Interviewer: The target is the DNA mismatch repair protein MutT from Chloroflexota: MSEKKYTKRHFTATGFLVNDVCVLLHWHEKVKAWLPLGGHIEENEDPVTAVLREIREESGIVANVFDSGSNFEFDNPLQITPPFTILIEDINDPIEGYHQHIDMIYICILDKSHNEKSEILPTGCLWVDIDSLRKKKPFLTPDGQLISPPDDVAIIASHAIKVVNGY

The starting minibinder is: SRLSRPELEEKQLRQQLRAVYKNRMKRAAEESGEDPSLYDYTEEEMEEFVDLVVEGNLADNADPVFAAFLKVLLKRIAARQ

Co-folded model of the target and the binder:
């Protein structure tokens, strides 16, 4: 048996931002895929703060996490919304090499107190409806290609839309 | 959203086409040994490209995005001569 190696792991937070029957995806230039918004959890940052920060940075949208679970009202300890699920994703980075993301997946919704619903999205962002996800509809990338969201993204995004709408 | 699904789809298509035009002009400038100013563009030229694709004036083309890009590019090259 060869020597056991420890895989380098980073914590990430990913947000499936739902509006009506749509989810927000963006074209990820490095991965070459339509993905939900997200990124690394910064030092001293909780995963809720991280996912909402990444959504704002990547889309300009102010969001909240969707909370369908039990909530306790403590002064201490303070509860934050748990992720909808946690995934371990394999990453092959040409510079950093092989590593994994422990990806904390949140379902998110628009913050109703902000007037950003009709704003123009950044280049590479688009709203994808649940029918398009089911049919694997391809979307025009900034590079001029027609690419469908990955199957795992489409499955989770469709579920997020259903959960937010009470199905 | 307040937009219908066809209206949202068109608005998003127009935004993606603007990105395609910008990226193709940038790539052309970077990959060509030609005068870089041939690939400077105006908002009007970019919107002409978008309108050509969306309005379907190139309906007989197998690749209307490429056909529209070429048409706008050739028009601007001819105008500089």
């Amino acid at each position: 048996m060869s020597e056991k190696k420890y895989t380098k792991r980073h914590f990430t937070a990913t947000g499936f931002l739902v509006n009506d029957v749509c989810v927000l995806l963006h074209w990820h230039e490095k991965v070459k895929a339509w993905l939900p918004l997200g990124g690394h959890i910064e030092e001293n940052e909780d995963p809720v703060t991280a996912v909402l920060r990444e959504i704002r940075e990547e889309s300009g949208i102010v969001a909240n996490v969707f909370d369908s679970g039990s909530n306790f009202e403590f002064d201490n300890p303070l509860q934050i919304t748990p992720p909808f699920t946690i995934l371990i994703e394999d990453i092959n980075d040409p510079i950093e090499g092989y590593h994994q993301h422990i990806d904390m997946i949140y379902i998110c919704i628009l913050d109703k107190s902000h007037n950003e619903k009709s704003e123009i999205l950044p280049t590479g962002c688009l709203w994808v409806d649940i029918d398009s996800l089911r049919k694997k509809k391809p979307f025009l990338t900034p590079d001029g290609q027609l690419i469908s969201p990955p199957d795992d993204v489409a499955i989770i995004a469709s579920h997020a839309i259903k959960v937010v709408n009470g199905y | 959203s307040r937009l219908s699904r066809p209206e949202l789809e068109e608005k998003q298509l127009r935004q993606q086409l603007r990105a395609v035009y910008k990226n193709r002009m940038k790539r052309a400038a970077e990959e060509s040994g030609e005068d870089p100013s041939l690939y400077d563009y105006t908002e009007e030229e970019m919107e002409e490209f978008v309108d050509l694709v969306v309005e379907g004036n190139l309906a007989d083309n197998a690749d209307p995005v490429f056909a529209a890009f070429l048409k706008v590019l050739l028009k601007r090259i001819a105008a500089r001569q």

Designer: All structures and binding effects discussed here are predicted by a model, not measured in a laboratory.

Interviewer: What happens with Arg5Gln/Gln16Leu, in the binder's first helix?

Designer: Arg5 forms salt bridges with the target's Asp129 and Asp131, while Gln16 rests against its Leu140. Predicted affinity stays about level, so the starting sequence remains the working design. The binder shifts, Gln5 has no lasting partner, and Leu16 meets target Leu140 and Pro142. New packing, including some on target Ile120, may offset the lost salt bridges, or those bridges may contribute little.

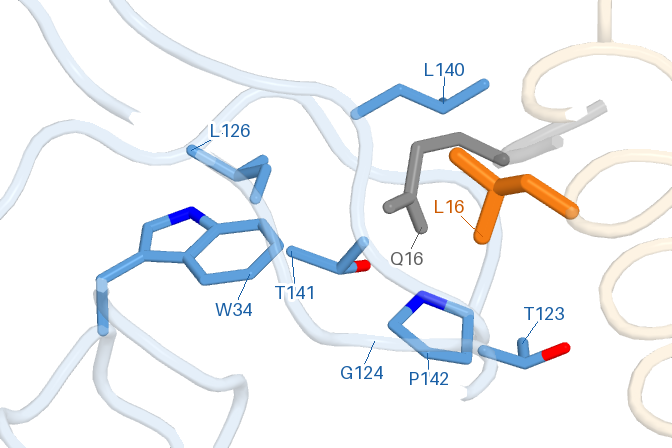
Gln16Leu is shown near target Leu126, Leu140 and Pro142, with the old side chain gray, the new one orange and target residues blue. Here and below, any dashes link polar atoms that lie close in one sampled model; the text counts only contacts that most of the models share.

Interviewer: What about Leu8Val, in the same helix?

Designer: Leu8 lies against Trp127, on a target strand. Computed binding goes down, and leucine stays. Val8 makes no stable contact, probably because the shorter side chain cannot reach the aromatic ring.

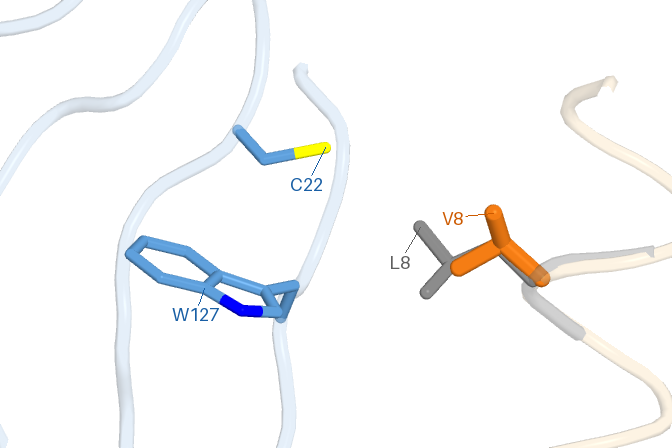
Leu8Val is shown beside target Cys22 and Trp127.

Interviewer: How does Leu52Ile/Pro64Ala fare?

Designer: Leu52 is in the binder's second helix and Pro64 in its third, and neither has a regular partner on the target. Predicted affinity rises sharply, and this mutant becomes the working design. The new residues do not engage the target either, and binder Glu9 and Gln16 lose contacts with target Lys137 and Leu140, respectively, so the interface does not explain the gain. Alanine suits a helix better than proline and isoleucine could adjust internal packing, but their contributions cannot be separated.

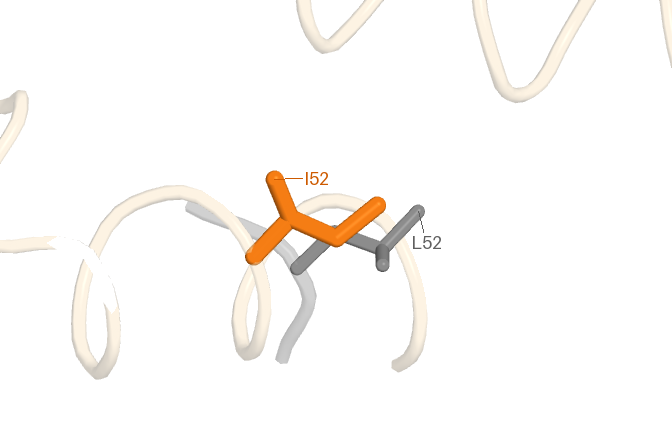
Leu52Ile is shown with no target residue near enough to draw.

Interviewer: What does Val20Ile/Ala59His do on that background?

Designer: Val20, in the first helix, sits against target Pro142 and Gly144, while Ala59, in a binder loop, grazes target Leu146. The pair is computed to be strongly unfavorable and is dropped. Ile20 keeps both partners and adds target Leu140, and His59 skims Leu140 and Leu146. Meanwhile, binder Leu17 loses target Leu140, and binder Gln16 loses target Leu126. Extra bulk from either mutation may disturb the neighbors' fit.

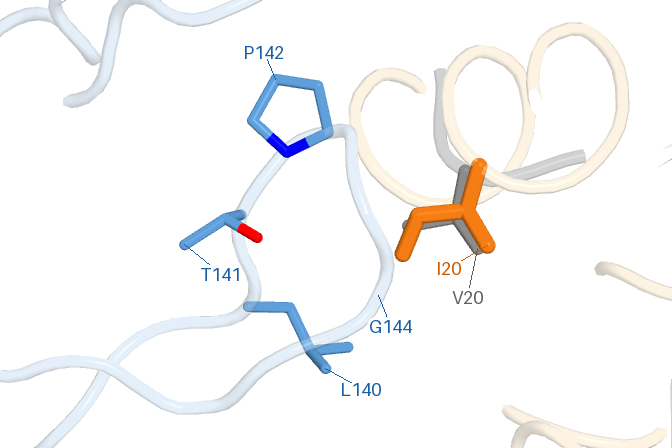
Val20Ile is shown with target Leu140, Pro142 and Gly144.

Interviewer: And Arg24Trp, farther along the first helix?

Designer: Arg24 hydrogen-bonds to the backbone of Asp143, in a target loop. This mutation is expected to enhance affinity, and it joins the working design. Trp24 preserves the bond and also lies against target Asp143 and Gly144, while binder Ala62 settles onto target Leu146. Tryptophan probably suits this spot because it combines a hydrogen-bond donor with a broad ring that can cover the backbone exposed at a glycine.

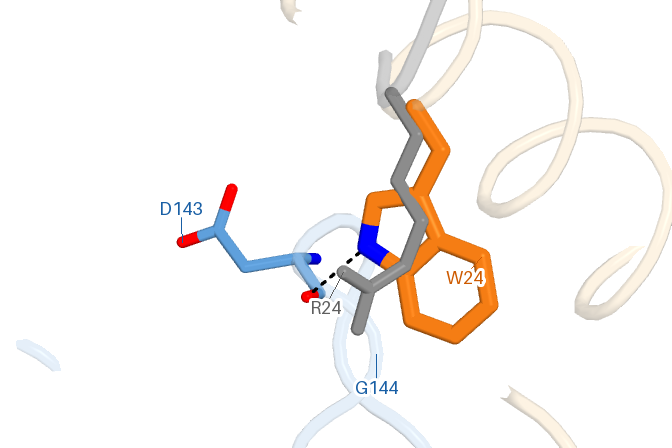
Arg24Trp is shown next to target Asp143 and Gly144.

Interviewer: What comes of Arg5Leu/Ala19Glu?

Designer: Both sites are in the first helix. By now Arg5 only brushes the target's Asp20, Val21, Cys22 and Asp129, and Ala19 just reaches its Thr123 and Pro142. Computed binding goes up, and both mutations are carried forward. Leu5 rests on target Asp129, Glu19 packs against target Thr123 and hydrogen-bonds to it, and binder Leu8 regains its contact with target Trp127. A carboxylate is a good acceptor for threonine's hydroxyl, and leucine may help seat the start of the helix, so either could account for the gain.

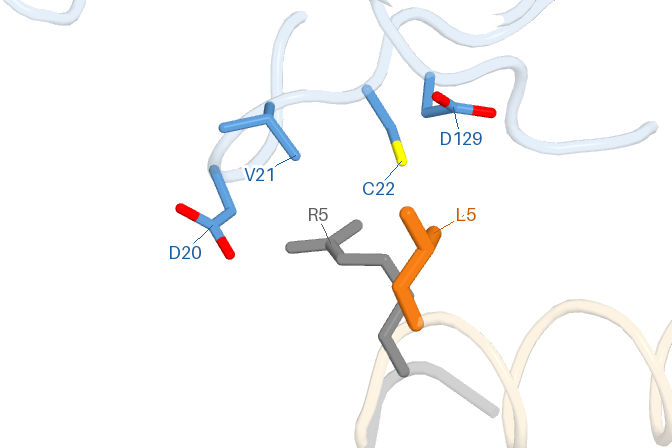
Arg5Leu is shown among target Asp20, Val21, Cys22 and Asp129.

Interviewer: How about Leu5His/Gln12Asp?

Designer: Leu5 has that contact with target Asp129. Gln12, two turns along, lies across target Leu126 and Trp127 and hydrogen-bonds to the Trp127 backbone. Predicted affinity falls steeply, so neither mutation is kept. Neither new residue holds on to the target, and binder Leu8 comes off Trp127. Aspartate is shorter than glutamine and lacks its amide donor, which could explain the lost backbone bond, though His5 may share the blame.

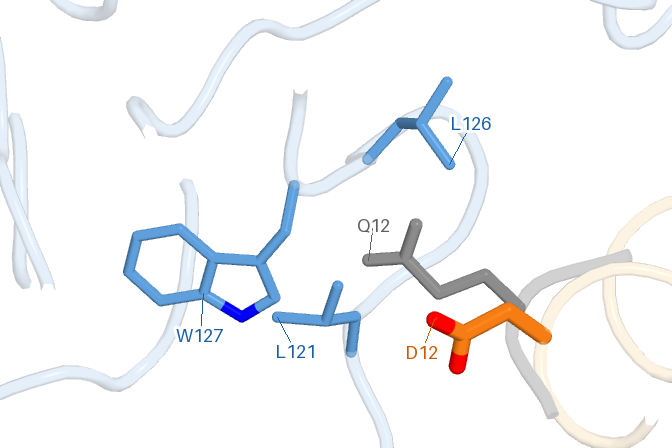
Gln12Asp is shown facing target Leu121, Leu126 and Trp127.

Interviewer: What is the prediction for Lys11Leu/Leu17His?

Designer: In the first helix, Lys11 makes glancing contact with target Glu119, and Leu17 leans on target Leu140. The pair is expected to reduce affinity greatly and is discarded. Leu11 packs against Glu119 and His17 still meets Leu140, but binder Trp24 loses its packing on target Asp143. A polar imidazole is plausibly a poor partner for leucine even when they touch, although this mutant does not isolate that effect.

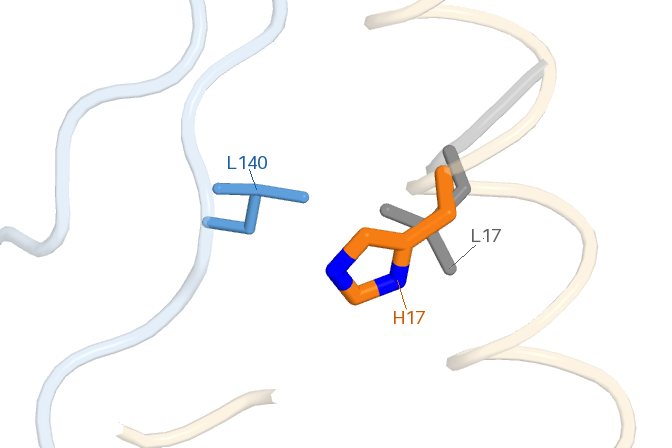
Leu17His is shown beside target Leu140.

Interviewer: And Arg2Lys/Asp63Leu?

Designer: Arg2, in the binder's opening loop, brushes target Asn19 and Asp20. Asp63, in its third helix, has no consistent target partner. Computed binding hardly moves, and the working design stands. Neither replacement engages the target, which fits the lack of effect.

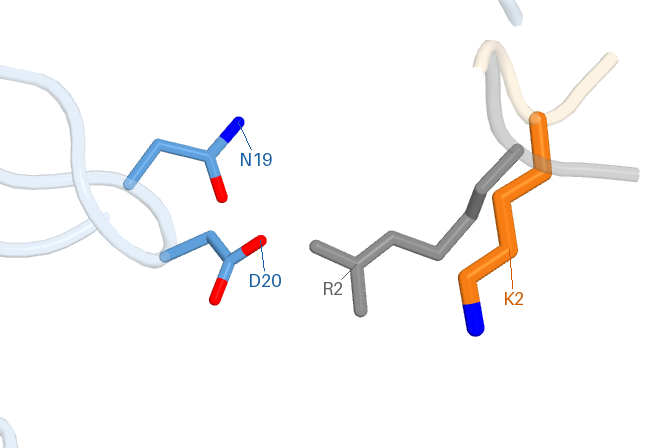
Arg2Lys is shown near target Asn19 and Asp20.

Interviewer: What does Asp60Gly do?

Designer: Asp60 sits in the loop before the binder's third helix, just within reach of target Leu146. The mutation is computed to be neutral and is not adopted. Gly60 stays equally marginal. Binder Glu19 loses its hydrogen bond to target Thr123, which suggests that this bond is not essential.

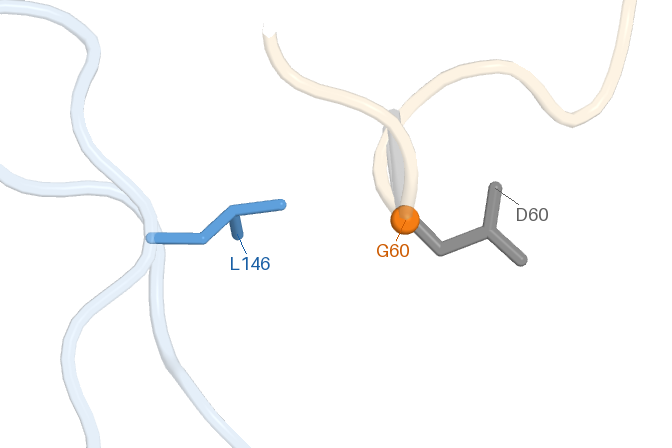
Asp60Gly is shown with target Leu146.

Interviewer: What about Arg2Lys/Arg27Lys?

Designer: Arg2 skims target Asn19 and Asp20, and Arg27, in the first helix, skims target Asp143. Predicted affinity is essentially unchanged, so both arginines stay. Lys2 now rests on target Glu116, while Lys27 has no firm contact. Both swaps preserve positive charge at the rim of the interface, where little seems to be at stake.

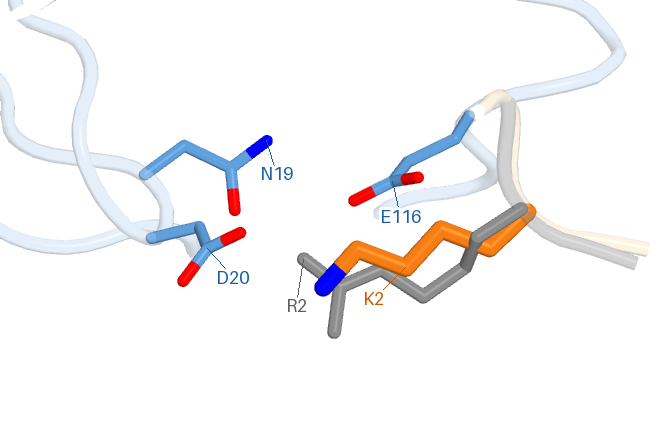
Arg2Lys is shown with target Asn19, Asp20 and Glu116.

Interviewer: And the opposite exchange, Lys11Arg?

Designer: Lys11 lightly touches Glu119, in a target loop. Computed binding holds steady, and lysine is retained. Arg11 touches Glu119 just as lightly, so the opposite charges apparently form no lasting pair with either side chain.

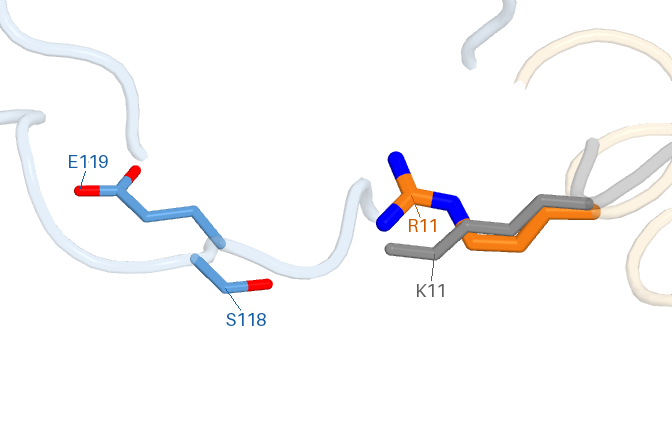
Lys11Arg is shown alongside target Ser118 and Glu119.

Interviewer: How does Arg2Glu/Asp60Ser compare?

Designer: These loop residues have only faint contacts, Arg2 with target Asn19 and Asp20, and Asp60 with target Leu146. No real change in affinity is expected, and the working design stays. Glu2 finds no partner and Ser60 still grazes Leu146. Even a charge reversal seems tolerated at binder position 2.

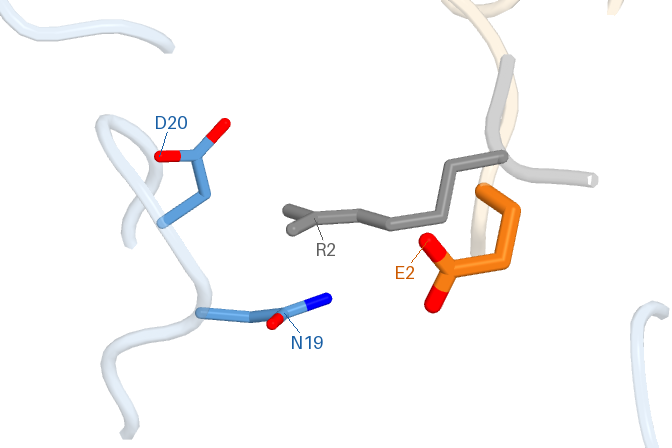
Arg2Glu is shown close to target Asn19 and Asp20.

Interviewer: What happens with Arg2Asn alone?

Designer: It replaces the same arginine at the fringe of target Asn19 and Asp20. Predicted affinity remains much the same, and the mutation is left out. Asn2 makes no persistent contact, suggesting that the arginine's light touch adds little.

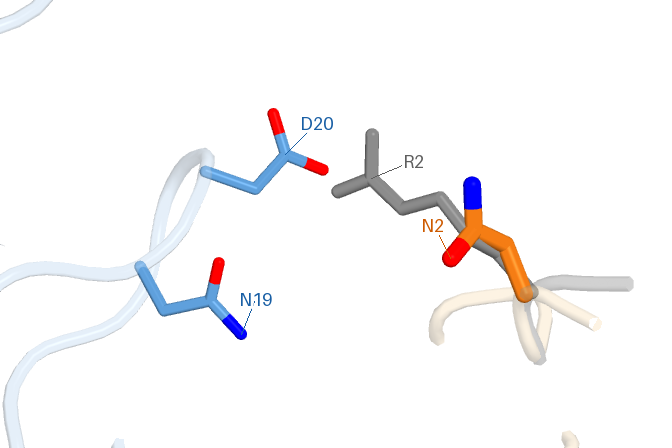
Arg2Asn is shown beside target Asn19 and Asp20.

Interviewer: And Arg2Gln/Asp60Asn?

Designer: Again, Arg2 borders the target's Asn19 and Asp20, and Asp60 its Leu146. The pair is computed to make little difference and is not carried forward. Gln2 has no settled contact, while Asn60 remains at the edge of Leu146. Neither original charge appears necessary.

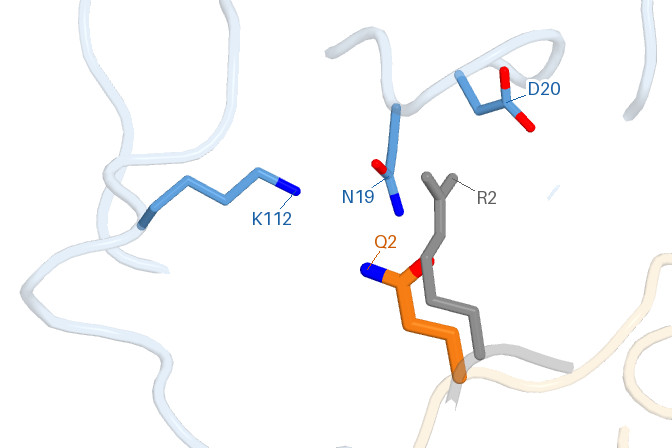
Arg2Gln is shown with target Asn19, Asp20 and Lys112.

Interviewer: What follows from Val20Asp/Ala62Val?

Designer: In the working design, Val20 nestles against target Leu140, Pro142 and Gly144, and Ala62, in the third helix, meets target Leu146. Computed binding goes down dramatically, and the mutant is rejected. The binder cannot be placed reliably, so its new contacts are unknown. Burying a charge against that nonpolar patch is likely costly, and the larger Val62 might also crowd Leu146.

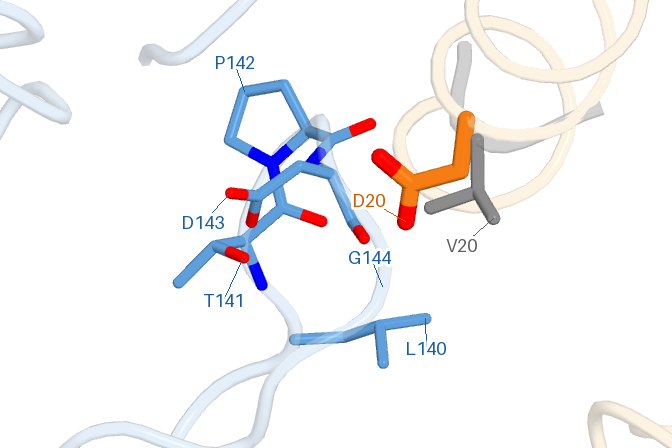
Val20Asp is laid onto the earlier design's pose, near target Leu140, Pro142 and Gly144.

Interviewer: How does Glu9Met/Asn23Ser turn out?

Designer: In the first helix, Glu9 sits near the like charge of target Asp129, and Asn23 hydrogen-bonds to the backbone of target Pro142. Predicted affinity barely shifts, so the working design is unchanged. Met9 lies against target Trp127, but Ser23 only brushes Pro142 and Asp143, and binder Val20 loses its contact with Pro142. Relieved repulsion and new packing near one end of the helix may cancel the losses farther along.

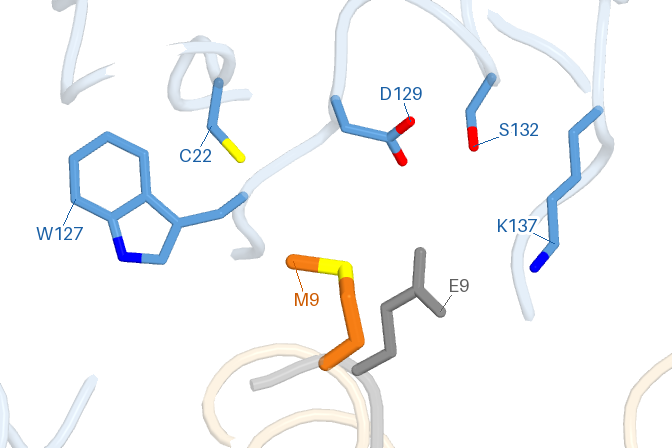
Glu9Met is shown among target Trp127, Asp129 and Lys137.

Interviewer: What about Asn61Ser?

Designer: Asn61, in the loop before the third helix, scarcely reaches target Leu146. Computed binding is about the same, and asparagine stays. Ser61 is similarly peripheral, which may explain why, and a new contact between binder Gln16 and target Leu140 brings no evident benefit.

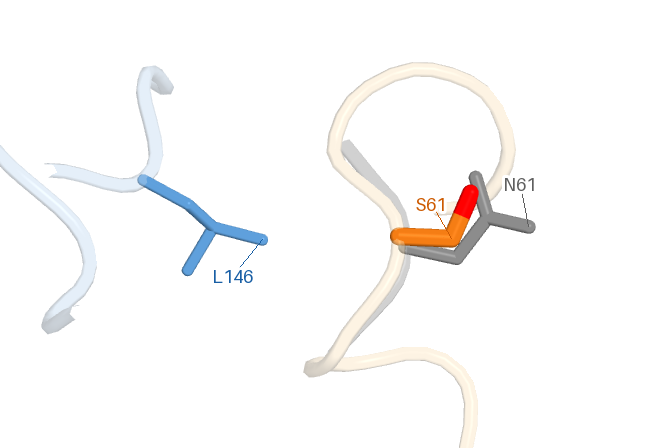
Asn61Ser is shown next to target Leu146.

Interviewer: Which design is best overall?

Designer: It is the working design carrying Arg5Leu/Ala19Glu/Arg24Trp/Leu52Ile/Pro64Ala. Its predicted affinity is far above that of the start, and its interface is modelled with confidence. Its sequence is: SRLSLPELEEKQLRQQLREVYKNWMKRAAEESGEDPSLYDYTEEEMEEFVDIVVEGNLADNADAVFAAFLKVLLKRIAARQ

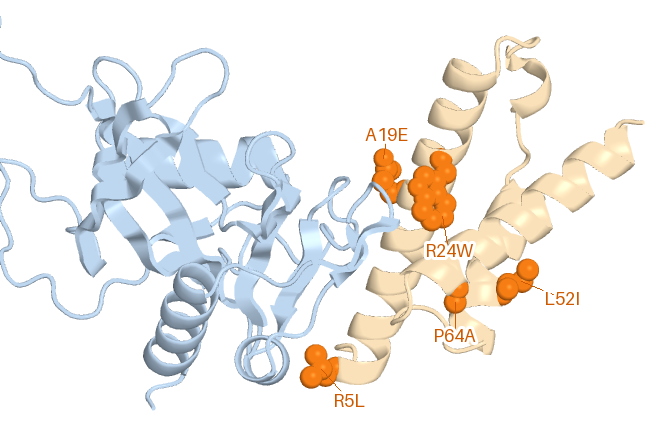
The final complex is shown with the target pale blue, the binder pale orange and the side chains that differ from the start as orange spheres.

Interviewer: So what does this target want from a binder?

Designer: The predictions favor a helix spanning two target patches, the strand at Leu126 and Trp127 and the stretch from Leu140 to Leu146. At the first, they favor a hydrophobic side chain with leucine's reach at binder position 8, and a glutamine at 12 to bond to the backbone. At the second, they favor leucine at 17, a compact valine at 20, and tryptophan at 24, which supplies both packing and a backbone hydrogen bond. Binder Asn23 adds another backbone bond, and the small Ala62 meets target Leu146. Of these preferences, only those at 8 and 24 rest on single mutations.

The binder's Leu5 and Glu19 are favored as a pair, as are Ile52 and Ala64 away from the interface. Positions 2, 27, 60, 61 and 63 tolerate the replacements tried. The predictions argue against shortening position 8 and, on the evidence of paired mutations, against aspartate at 12, a polar ring at 17, and charge or extra bulk at 20.